A minibinder against a lasso peptide biosynthesis protein

The surface this binder covered was mostly loop: a tryptophan and a few prolines, several arginines, and a stretch rich in threonine and aspartate. It belonged to a lasso peptide biosynthesis protein from Falsiroseomonas, possibly a single domain of it.

The target sequence was: MILAQARRFLETVWPEWHAERGRPLPAIPSTGTCGRSACFLQRVLAEAGQEARIRHGWFLAPGRPPARHAWVESTGLILDLTADQFGAPPLLGCPAPDARYRPGTDTADPSFQAARAVAVAAIWPRWQAATFLQSGGHPPG

The 67-residue binder began as: MTLREKIIKVKKDLGIPVREERVNPEMSLNRLRERAGLDEEFKKRLIKVLEEYPDPAFEKLIKKVRA

Co-folded model of the target and the binder:
Amino acid sequence: MILAQARRFLETVWPEWHAERGRPLPAIPSTGTCGRSACFLQRVLAEAGQEARIRHGWFLAPGRPPARHAWVESTGLILDLTADQFGAPPLLGCPAPDARYRPGTDTADPSFQAARAVAVAAIWPRWQAATFLQSGGHPPG
Amino acid sequence: MTLREKIIKVKKDLGIPVREERVNPEMSLNRLRERAGLDEEFKKRLIKVLEEYPDPAFEKLIKKVRA
Repeated sequence: MILAQARRFLETVWPEWHAERGRPLPAIPSTGTCGRSACFLQRVLAEAGQEARIRHGWFLAPGRPPARHAWVESTGLILDLTADQFGAPPLLGCPAPDARYRPGTDTADPSFQAARAVAVAAIWPRWQAATFLQSGGHPPG
Repeated sequence: MTLREKIIKVKKDLGIPVREERVNPEMSLNRLRERAGLDEEFKKRLIKVLEEYPDPAFEKLIKKVRA
């Protein structure tokens, strides 16, 4: 599974995304990045031949108000690389449904989805280079 | 005052971060309703704040969150 690679790569990206918006780097760098991060993960999975969709809704945890959130669902699993912004594990994979994830009734505005896709496209060649180097310049096998 | 401008004021009064140029009224009202269904303390605050800005859309939202 390439989830850990995707998370490590996003950790190099999040400071740049915060800087683009004139924001200081938050104590937990994934904070406020869930839309773009989910869009990135969905593309990673799709290009690896794995069906994946982005879900929008609410993250629920005891002692915390509901937080607006986006995550990926694929093959009956919830896949979330940004839940650490809410105090959950930084790489979270669990069967759907899960009590922490409440799907909302609205879809993302098409213009927000397009903007997320542009942001992902901008980092995509860097992702490709990172995965090529980690494979030693050759596919395993 | 437009509905969009009232929604911006409601969000600010509730302490919700707002990018004024990105406010979609339908999405905003839906997300306020959903959060009110998940958080009783938020629901109470939402109703009080909505009543400060008279608008038919807010009256409709109050009815939905009380139902």

Every structure and outcome here was computed, with designs judged at the predicted interface, and nothing was measured. Each variant was built on the best design so far, the incumbent, and compared with it.

Following M27T, the binder was predicted to bind far more weakly. M27, in its second helix, had rested against target D109, and with threonine the model could not place the binder reliably. Perhaps the short, branched side chain lacked the reach or suited the helix poorly.

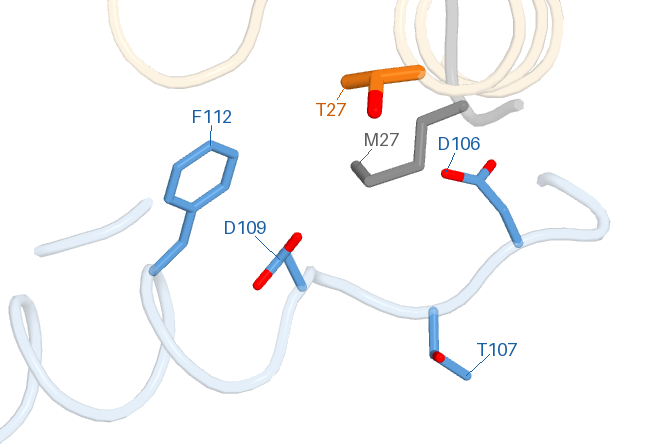
M27T laid onto the earlier pose near target D106, T107, D109 and F112, with the old side chain gray, the new one orange and target residues blue. In every panel, a dashed line is a polar contact in that particular model; some don't hold up in repeat predictions, and the text doesn't count them.

For N30I, the predicted verdict was a roughly equivalent binder. In the same helix, asparagine had hydrogen-bonded to target T105 and D106, whereas isoleucine simply leaned on T105. Those bonds appeared dispensable, and the starting design stayed.

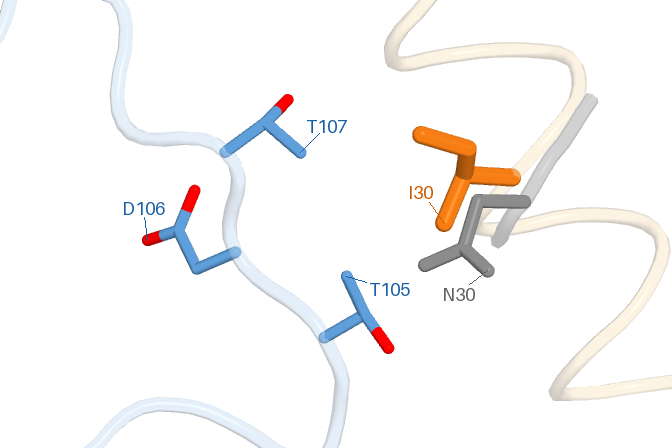
N30I beside target T105, D106 and T107.

With R35Y applied, predicted binding was reduced. Also in the second helix, arginine had lain against target W58. Tyrosine added target P66, and the backbone of binder G37 and L38 bonded to target R102. However, binder N30 lost its hydrogen bonds and binder R22 left target F112, losses that may have outweighed the gains.

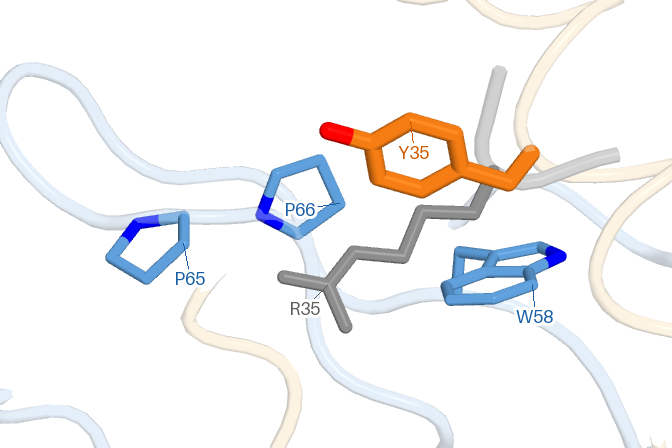
R35Y with target W58, P65 and P66.

By the model's reckoning, R22I was about as good as the incumbent. Both side chains at this binder loop position touched target F112, suggesting that the contact needed no charge. The change was not kept.

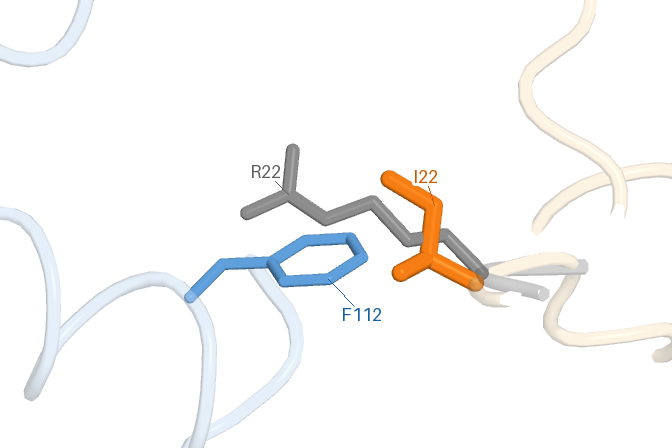
R22I next to target F112.

Following E34K, the binder was expected to bind far more weakly. From the second helix, E34 had formed a salt bridge with target R68, hydrogen-bonded to W58 and T105, and nestled against W58 and G104. Lysine left no trustworthy pose, plausibly because it faced R68 with a like charge and could not accept those bonds.

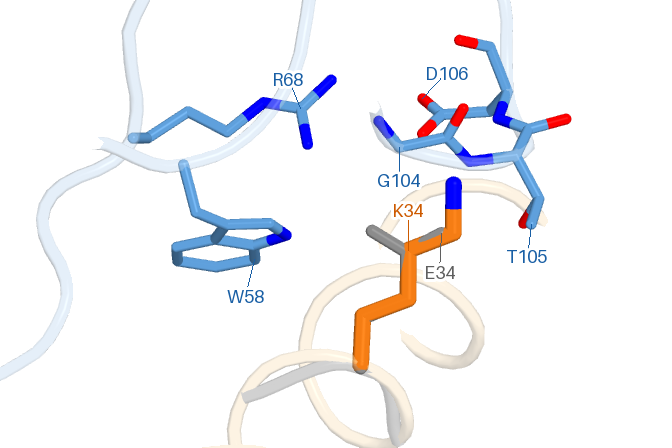
E34K laid onto the earlier pose among target W58, R68, G104, T105 and D106.

For N30I, R31E and E52K together, the predicted verdict was an improved binder, which became the incumbent. Binder R31 had paired with target D106 but sat against the positive R68. Glutamate still touched target W58 and R68, and it hydrogen-bonded to T107, which binder I30 and M27 now touched too. K52, in the binder's third helix, made no lasting contact. Relief of repulsion at R68 was a reasonable explanation, although neither R31E nor E52K was tested alone.

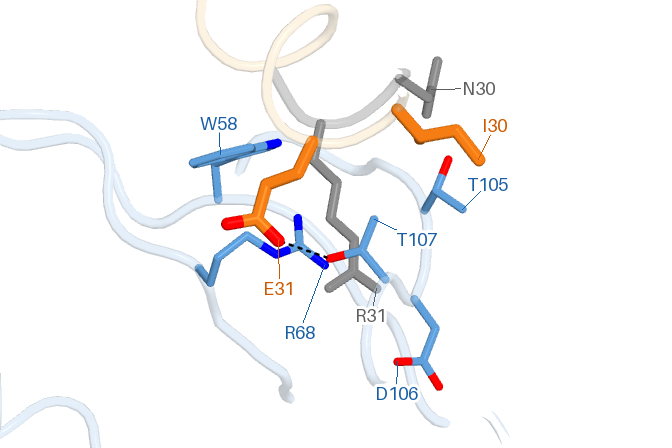
R31E and N30I with target W58, R68, T105, D106 and T107.

With M27Y, E31D and D39Q applied, predicted binding was greatly reduced. Tyrosine spread from target T107 and P110 onto A108 and D109, and the binder's loop residue 39 stayed on target P66. The shorter aspartate made a salt bridge with target R68 and kept the bond to T107, but no longer reached W58. That loss may have mattered, but the three changes could not be separated.

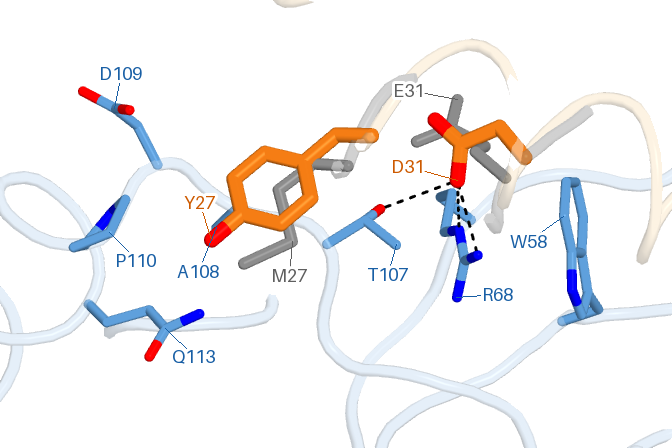
M27Y and E31D near target W58, R68, T107, D109 and P110.

By the model's reckoning, the variant with M27R, E34D and L38A was far weaker than the incumbent. No dependable pose emerged. Binder M27 had lain on target T107 and P110, E34 had held its polar network, and L38, further along the helix, had covered target W58, P66 and R102. Shortening two well-connected side chains could have been responsible, as could the new arginine.

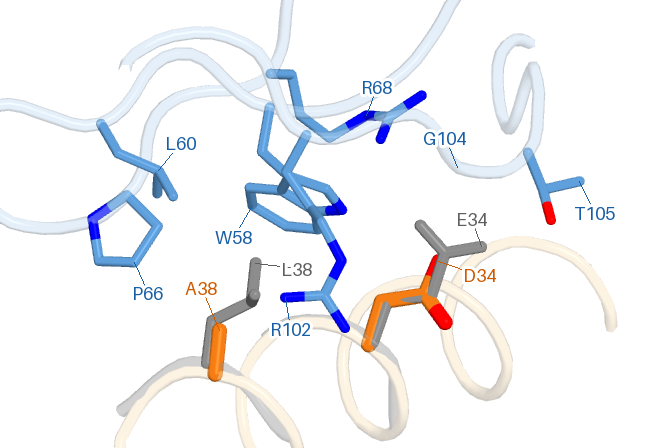
E34D and L38A laid onto the earlier pose near target W58, P66, R68, R102 and T105.

Following E31Q, the binder was predicted to bind more weakly. Glutamine preserved the contacts with target W58, R68 and T107, including the hydrogen bond. Since the shape was nearly unchanged, the likely cost was the negative charge beside R68.

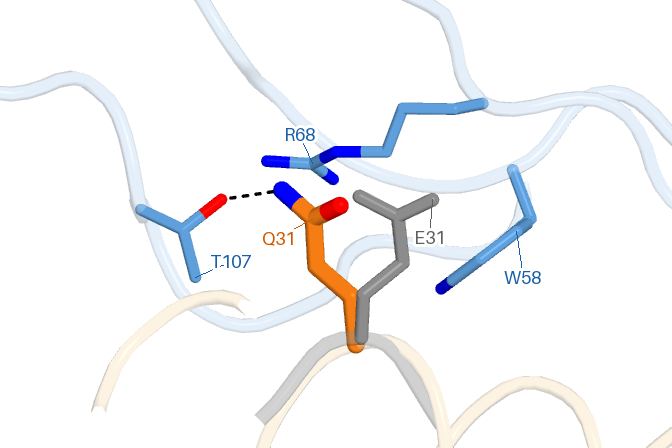
E31Q with target W58, R68 and T107.

For R35F, the predicted verdict was an improved binder, and it became the incumbent. Arginine had touched only target W58, while phenylalanine spanned W58 and P66, both good partners for an aromatic ring. Binder F42 also reached P66, and the backbone of G37 and L38 bonded to target R102, although binder I30 and D39 lost their contacts. Tyrosine had made similar contacts and fared worse, but in a design that still had N30 and R31, so either its hydroxyl or its neighbors could have explained the difference.

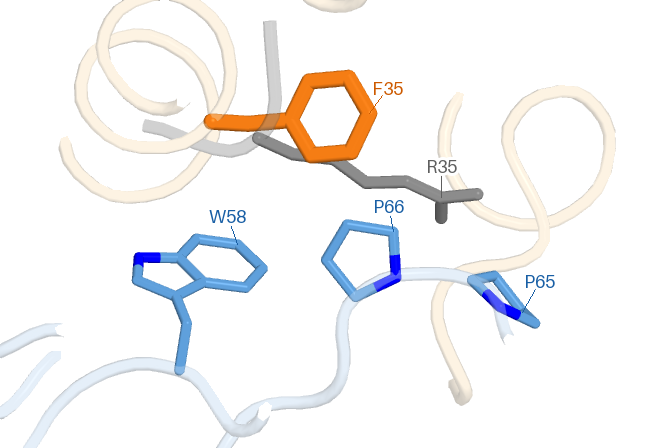
R35F with target W58, P65 and P66.

With M27R, E31N and F35R applied, predicted binding was sharply reduced. Arginine at 27 still touched target T107. Asparagine kept the bond to T107 but gave up W58 and the salt bridge that E31 now made with R68, and arginine at 35 lost target P66. Binder N24 also left target D109. The result fitted the single changes at 31 and 35, without apportioning blame.

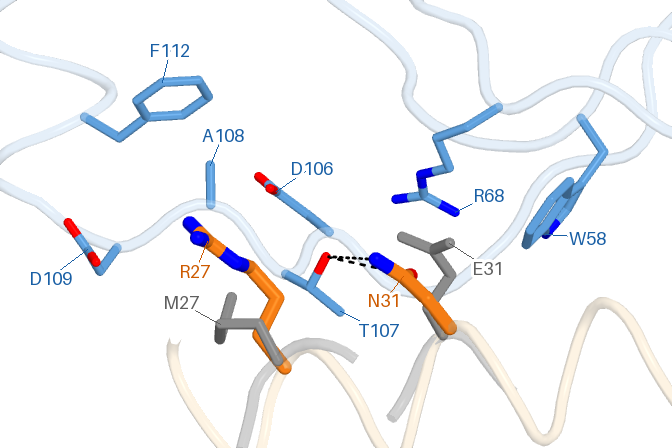
M27R and E31N near target W58, R68, D106, T107 and D109.

By the model's reckoning, I16V was about as good as the incumbent. In the binder's loop, isoleucine had touched target W58, while valine only grazed P66. This contact seemed to contribute little, and isoleucine stayed.

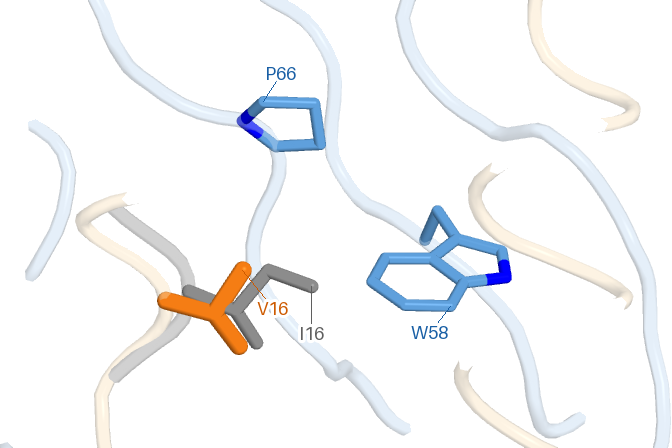
I16V near target W58 and P66.

Following P17A, the binder was predicted to bind more strongly, and this variant became the incumbent. The loop proline had touched target A67, whereas alanine had no persistent partner. The contacts did not explain the gain, though a less constrained loop was one possibility.

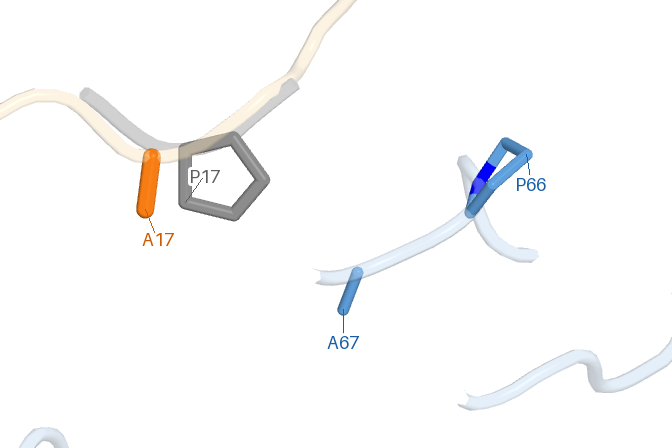
P17A near target P66 and A67.

For R19P, N24D and L38S together, the predicted verdict was a badly impaired binder. Proline removed a loop charge that had sat near target R21 and R23, but aspartate replaced a hydrogen bond to target D109 with a like charge. Serine lost all of leucine's contacts with target W58, P66 and R102, and binder E21 lost its salt bridge to target R23. Repulsion and lost packing were both plausible causes.

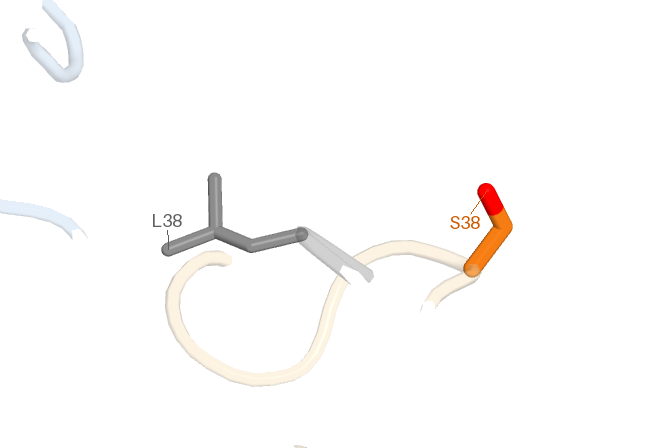
L38S, with the old binder laid onto the new pose and no target residue close enough to draw.

With R22E applied, predicted binding was roughly maintained. Glutamate still touched target F112 and removed a like charge near target R21, to no evident benefit. The incumbent stayed.

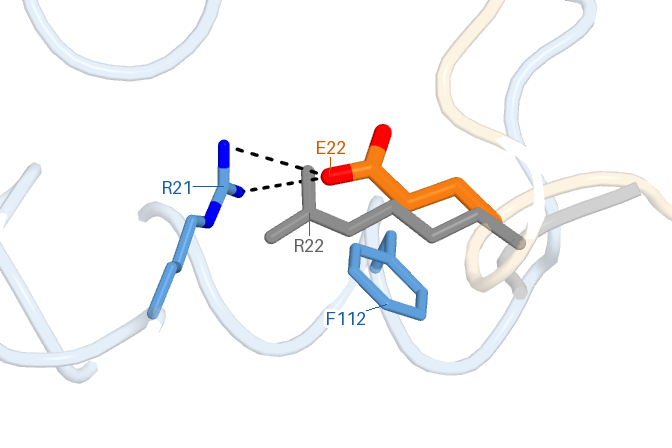
R22E with target R21 and F112.

By the model's reckoning, E34Q was far weaker than the incumbent. Glutamine merely brushed target G104 and T105, without the salt bridge to R68 or the hydrogen bonds to W58 and T105. So close a substitution suggested that the network depended on the carboxylate.

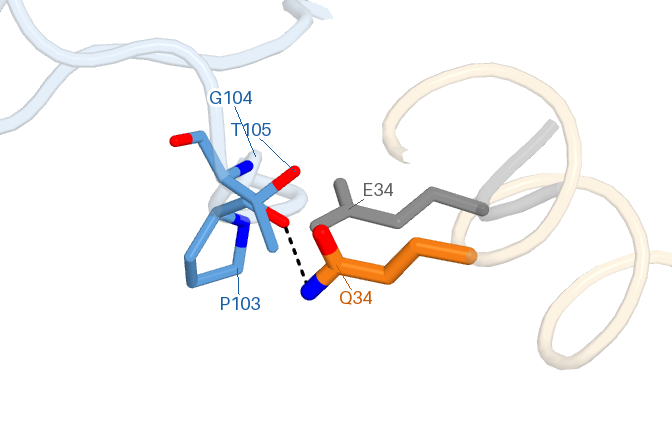
E34Q, with the old binder laid onto the new pose, near target P103, G104 and T105.

The best design carried P17A, N30I, R31E, R35F and E52K. It was predicted to bind far better than the start, with a confidently modelled interface.

Its sequence was: MTLREKIIKVKKDLGIAVREERVNPEMSLIELREFAGLDEEFKKRLIKVLEKYPDPAFEKLIKKVRA

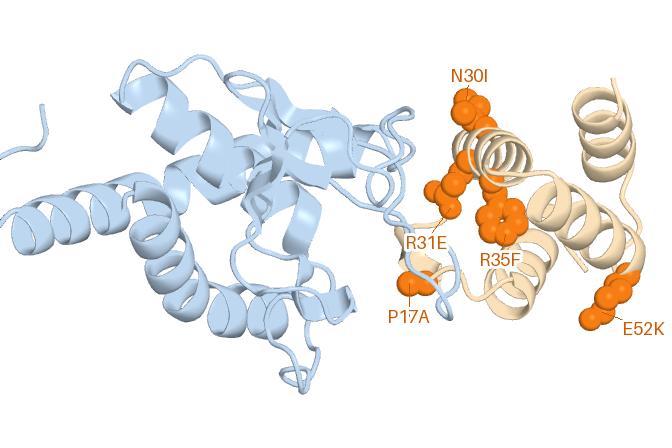
The final complex, with the target pale blue, the binder pale orange and side chains that differ from the start as orange spheres.

What the predictions favored was a helix presenting two glutamates and a hydrophobic patch around target W58. Binder E34 was the clearest requirement, linking target R68, W58 and T105, with E31 joining it at R68 and bonding to T107. Neutral amides fared worse at both positions, as did lysine at 34, and shorter aspartates appeared only in poor combinations.

Beside them, the predictions favored phenylalanine at binder position 35, across target W58 and P66, and supported keeping leucine at 38, although its smaller replacements were never tested alone. Methionine at 27, against target T107, was never bettered, and alanine beat proline at 17 for unclear reasons. Binder positions 16, 22 and 30 tolerated the substitutions tried. The things to avoid, by these predictions, were a neutral or positive side chain facing target R68, threonine at 27 and, more tentatively, a small residue at 38 or an acid at 24 beside target D109.